# Editing a Minibinder Against a YdhG-like Protein

The target was a bacterial YdhG-like domain-containing protein.

Target sequence: MDVLVKNKVDLYPREAVSVLIQIRQAIYDIADEYQLGNVEETLKWGQPSYLVKGGSTVRFDWNPDFPERCFVFFHCQTKLVETFREVYGDQLEYQGKRAIVLRIKAPFPSVQLTHCLSLALRYHSLKQLPLLGC

Starting binder sequence: SREEIRQALAEEIAIKVLKMFSFRRRLRNAKSPKEREAIKKEKKKTLPSLQPIIRPLAEEKAAAKEAEARQ

All structures and binding effects described here came from computation rather than measurement.

## Variant 1: leucine in place of Ile13

The starting binder served as the first template, the design to beat. This variant put leucine in place of Ile13, which lay in the binder's first helix against the target's His115 and Cys134. It was predicted to lower affinity sharply, and no reliable bound structure emerged. The two side chains differ only in branching, so shape probably mattered here.

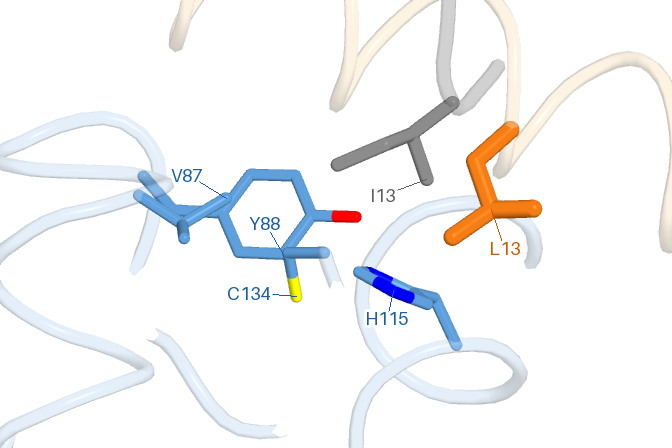
Leucine (orange) in place of binder Ile13 (gray), with the target's Val87, Tyr88, His115 and Cys134 in blue. The close-ups each come from a single predicted structure, whose polar contacts are dashed; the text follows the consensus of the predictions, so the two can differ.

## Variant 2: histidine in place of Arg24

Binder Arg24, in the first helix, formed salt bridges with the target's Asp29, Asp32 and Glu33. With histidine there, predicted binding suffered badly. The ring touched the same residues, hydrogen bonding to Glu33 and the Asp29 backbone, and binder Arg28 picked up a salt bridge to Asp29. Even so, a short, mostly neutral side chain seemed a poor substitute for arginine at this acidic patch.

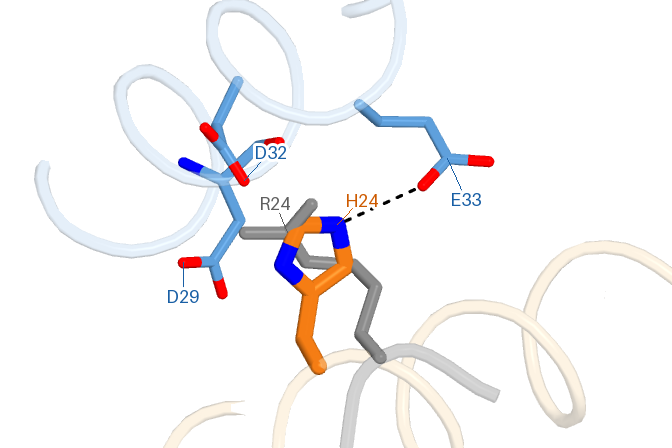
Histidine in place of binder Arg24, with the target's Asp29, Asp32 and Glu33.

## Variant 3: arginine in place of Ala14, proline in place of Arg24

Binder Ala14 only grazed the target's Val111, while Arg24 held the acidic patch. With both edits, the target was predicted to be engaged far worse than by the template, with no dependable pose. Proline removes the charge and disrupts helices, and the new arginine may have crowded Val111, but their effects could not be separated.

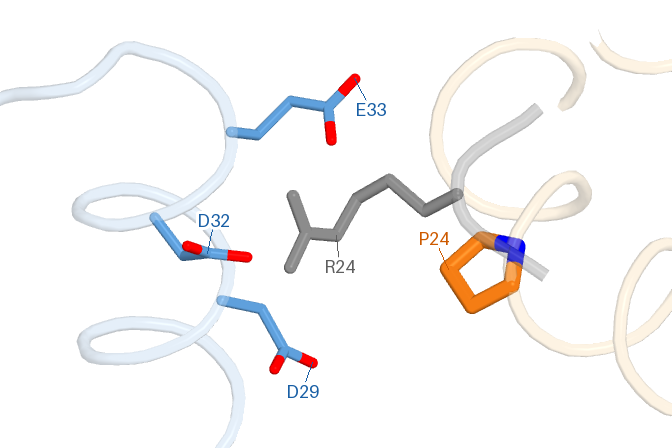
Proline in place of binder Arg24, with the target's Asp29, Asp32 and Glu33.

## Variant 4: histidine in place of Lys16

Binder Lys16, in the first helix, had no consistent contact with the target. With histidine there, predicted binding was stronger than for the template, and this variant became the new template.

His16 merely brushed the target's Tyr34, which hardly explained the gain. The benefit may have been indirect, since Ile54, Ala58 and Glu59 in the binder's second helix now rested on the target's Cys134, Leu131 and Pro130, respectively.

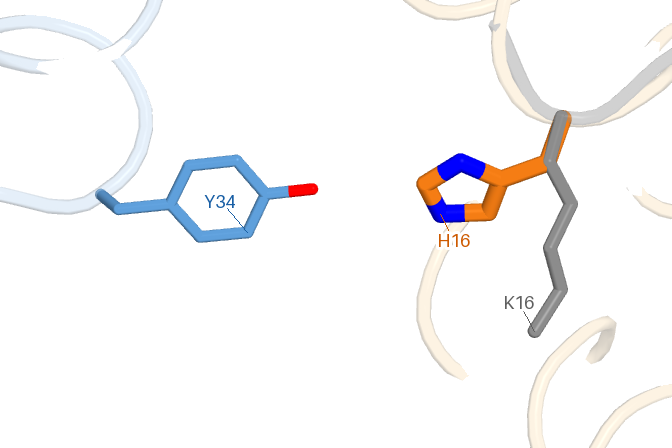
Histidine in place of binder Lys16, with the target's Tyr34.

## Variant 5: leucine in place of Ala10, glycine in place of Arg55

Binder Ala10 lightly touched the target's Val87 and Tyr88, and Arg55, in the second helix, skimmed the target's Leu129. The variant was predicted to be strongly affinity-lowering and gave no trustworthy complex. Leucine may have lacked room, or glycine may have loosened the helix.

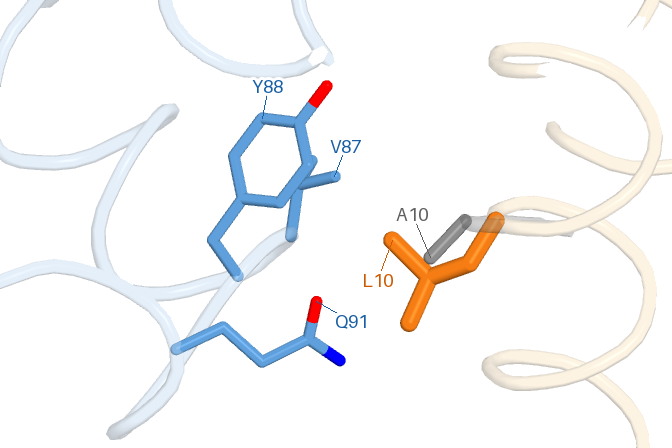
Leucine in place of binder Ala10, with the target's Val87, Tyr88 and Gln91.

## Variant 6: isoleucine in place of Leu18, glutamate in place of Lys43

Binder Leu18 rested on the target's Val111, and Lys43 reached from the second helix to form a salt bridge with the target's Glu33. Modelled binding suffered heavily, and the binder could not be placed with confidence. Glutamate would be expected to repel Glu33, though the altered shape at position 18 could also have contributed.

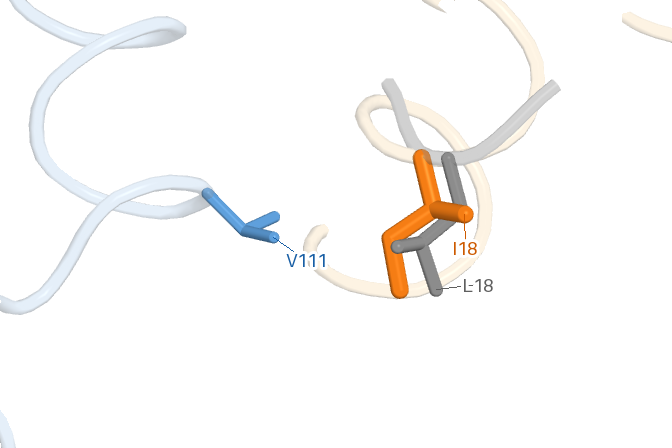
Isoleucine in place of binder Leu18, with the target's Val111.

## Variant 7: tyrosine in place of Arg2, leucine in place of Lys61

In the template, binder Arg2 made no lasting target contact. Lys61, in the second helix, lay against the target's Glu86 and Leu131 and formed a salt bridge with Glu86. With both edits, the target was predicted to be engaged better, and both were carried into the new template.

Tyr2 lay against Glu86 and hydrogen bonded to it, while Leu61 kept the lysine's packing without its charge. Binder Arg6 lost its packing on Glu86, and Lys65 its salt bridge to the target's Glu82. A new polar anchor and a greasier neighbor for Leu131 plausibly outweighed the losses, but neither edit was tested alone.

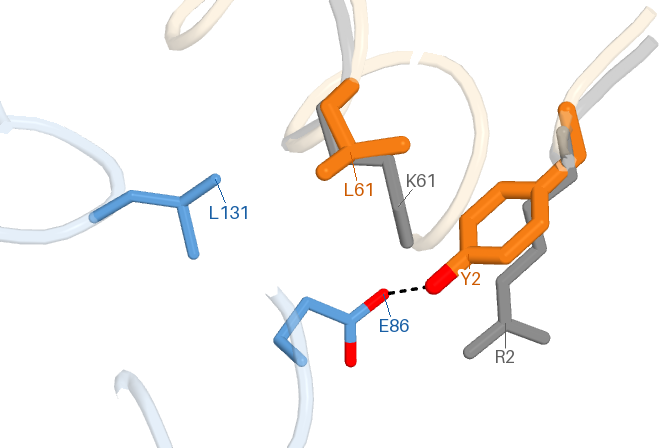
Tyrosine in place of binder Arg2 and leucine in place of Lys61, with the target's Glu86 and Leu131.

## Variant 8: tryptophan in place of Leu18, tryptophan in place of Ala62

Binder Leu18 sat on the target's Val111, and Ala62, in the second helix, just reached the target's Pro130 and Leu131. Predicted binding was much weaker than for the template. Trp62 settled onto both of those loop residues, but Trp18 held no stable contact, and binder Tyr2 stopped packing on the target's Glu86. The bulky rings may have shifted how the binder sat.

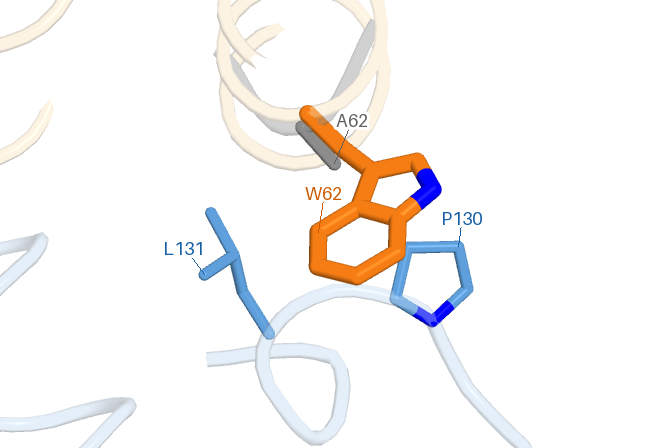
Tryptophan in place of binder Ala62, with the target's Pro130 and Leu131.

## Variant 9: isoleucine in place of Leu9

Binder Leu9, in the first helix, leaned on the target's Cys134. The isoleucine variant was computed to be affinity-lowering. Ile9 left Cys134 and only grazed the target's Val87 and Leu131, although binder Arg6 regained its packing on the target's Glu86. Branching next to the backbone may have fitted this spot less well.

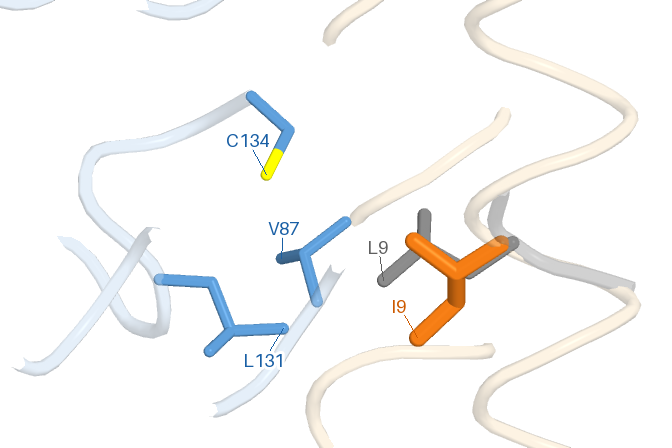
Isoleucine in place of binder Leu9, with the target's Val87, Leu131 and Cys134.

## Variant 10: valine in place of Ala62

Binder Ala62 made only glancing contact with the target's Pro130 and Leu131. With valine there, predicted binding was essentially unaffected, and the template stayed. Val62 packed against Leu131 and binder Arg6 hydrogen bonded to the target's Tyr88 backbone, but binder Leu9 slipped off the target's Cys134. These changes may have cancelled out.

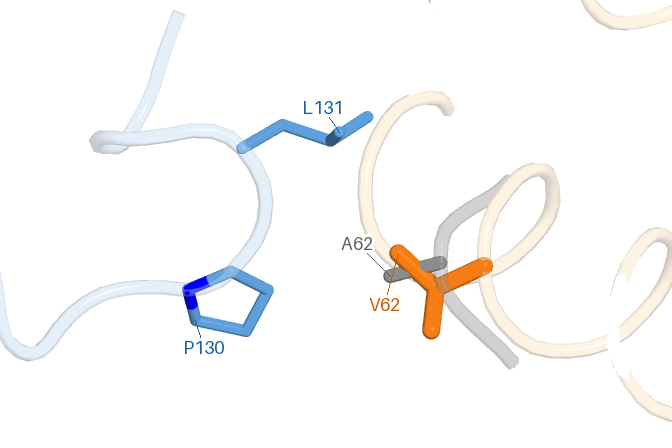
Valine in place of binder Ala62, with the target's Pro130 and Leu131.

## Variant 11: valine in place of Leu9

This edit returned to binder Leu9, which packed against the target's Cys134. With valine, the target was predicted to be engaged worse than by the template. Val9 still reached Cys134, but binder Ile13 no longer did, and the second helix rearranged its contacts along the target's terminal loop. Valine and isoleucine both branch beside the backbone, which suggested that leucine's shape suited the site better.

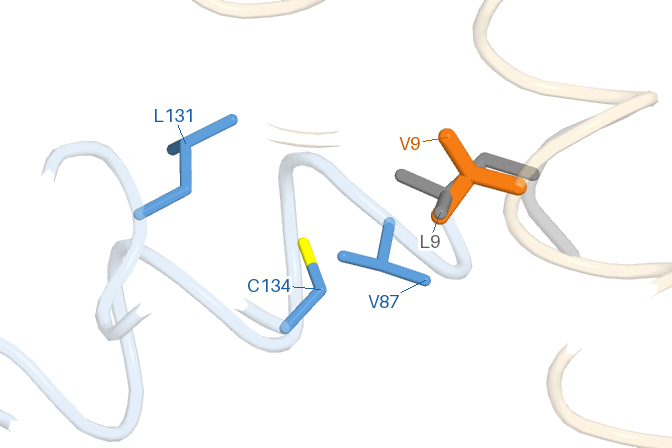
Valine in place of binder Leu9, with the target's Val87, Leu131 and Cys134.

## Variant 12: tryptophan in place of Phe21, glycine in place of Arg55

Binder Phe21, in the first helix, covered the target's Ser110, Val111 and Thr114, while Arg55 brushed the target's Leu129 and Gly133. Modelled binding was far weaker than for the template. Trp21 kept the same partners, and Gly55 had no regular contact. This pairing alone could not apportion the loss.

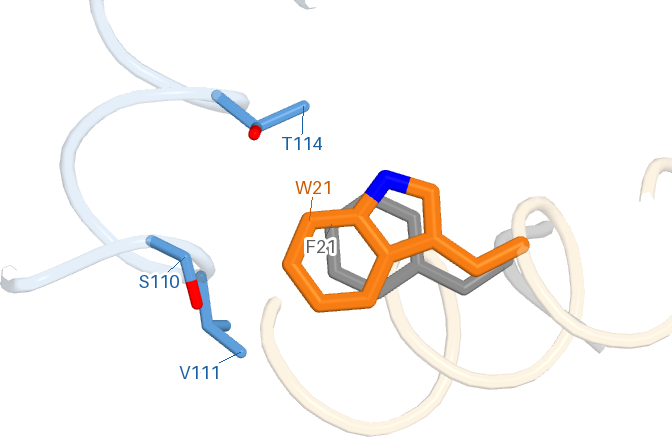
Tryptophan in place of binder Phe21, with the target's Ser110, Val111 and Thr114.

## Variant 13: lysine in place of Leu18, proline in place of Leu61

Binder Leu18 contacted the target's Val111, and Leu61 the target's Glu86 and Leu131. The variant was predicted to be severely affinity-lowering, with no convincing bound arrangement. A charge beside nonpolar Val111 and a proline inside the second helix were both plausible causes.

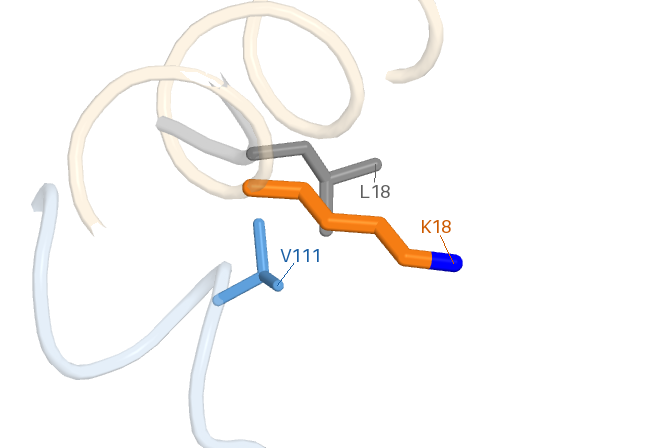
Lysine in place of binder Leu18, with the target's Val111.

## Variant 14: tryptophan in place of Phe21

Here the only edit was to binder Phe21, which lay across the target's Ser110, Val111 and Thr114. Predicted binding suffered, though less than in variant 12. The contacts were unchanged and did not explain the drop; perhaps the larger ring fitted less comfortably. The comparison implied that Gly55 had added its own cost, possibly by destabilizing the second helix.

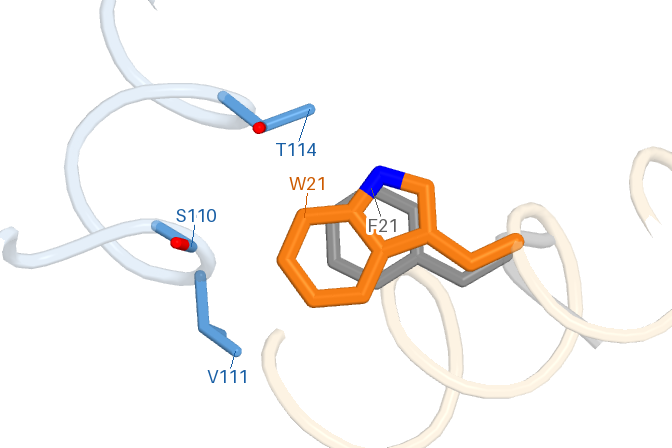
Tryptophan in place of binder Phe21, with the target's Ser110, Val111 and Thr114.

## Variant 15: threonine in place of Gln7, lysine in place of Met20

In the binder's first helix, Gln7 skimmed the target's Gln91 and Met20 rested on the target's Glu33. With both edits, the target was predicted to be engaged much worse. Thr7 made no persistent contact. Lys20 stayed on Glu33 and hydrogen bonded to the target's Tyr34, but formed no salt bridge, and binder Arg24 lost its packing on the target's Asp32. Lysine may have disturbed that neighbor, though threonine's weak preference for helices could also have counted.

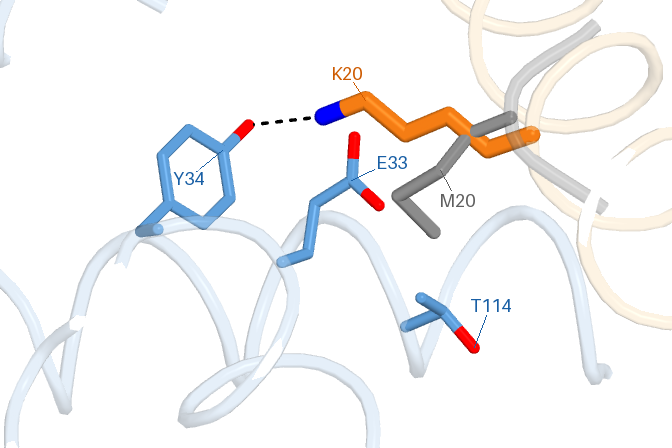
Lysine in place of binder Met20, with the target's Glu33, Tyr34 and Thr114.

## Variant 16: alanine in place of Val17, glycine in place of Ala58

Binder Val17 packed against the target's Val111 and Thr114, and Ala58 against the target's Leu131. Computed binding was far weaker than for the template. Ala17 kept only Val111, and Gly58 barely reached the target's Leu131 and Cys134. Binder Ile13 and Arg24 also lost packing on the target's Cys134 and Asp32, respectively. Trimming both helices together probably loosened the fit.

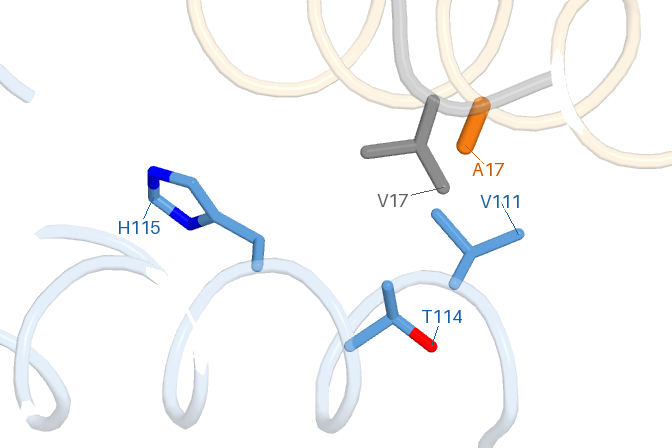
Alanine in place of binder Val17, with the target's Val111, Thr114 and His115.

## What this target wants from a binder

The best design was variant 7, carrying Tyr2, His16 and Leu61. It was predicted to bind far better than the starting design, with a confidently modelled interface.

Final binder sequence: SYEEIRQALAEEIAIHVLKMFSFRRRLRNAKSPKEREAIKKEKKKTLPSLQPIIRPLAEELAAAKEAEARQ

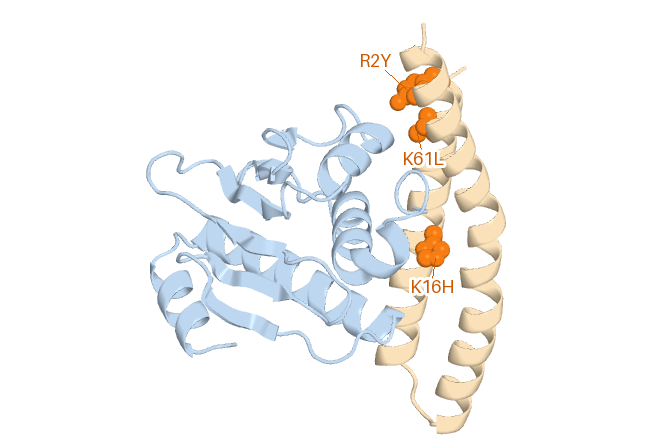
The final complex, with the target in pale blue, the binder in pale orange and the side chains changed from the start as orange spheres.

The predictions favored well-fitted nonpolar side chains on the binder's first helix: Leu9, Ile13, Val17, Leu18 and Phe21, spanning the target's Cys134, His115, Thr114, Val111 and Ser110. Even similar replacements at positions 9, 13 and 21 fared worse, while the evidence for 17 and 18 came only from paired edits.

At the target's acidic Asp29, Asp32 and Glu33, they favored binder Arg24, supported by positive Lys43 and uncharged Met20. Binder Ile54, Ala58 and Leu61 gave the target's Leu131 and Cys134 nonpolar partners, and Tyr2 and Lys65 gave its Glu86 a hydrogen bond and a salt bridge. Histidine was preferred to lysine at binder position 16, and position 62 accepted alanine or valine.

The predictions argued against proline or glycine within the helices, removing positive charge opposite the acidic patch, and enlarging or shrinking side chains that already fitted.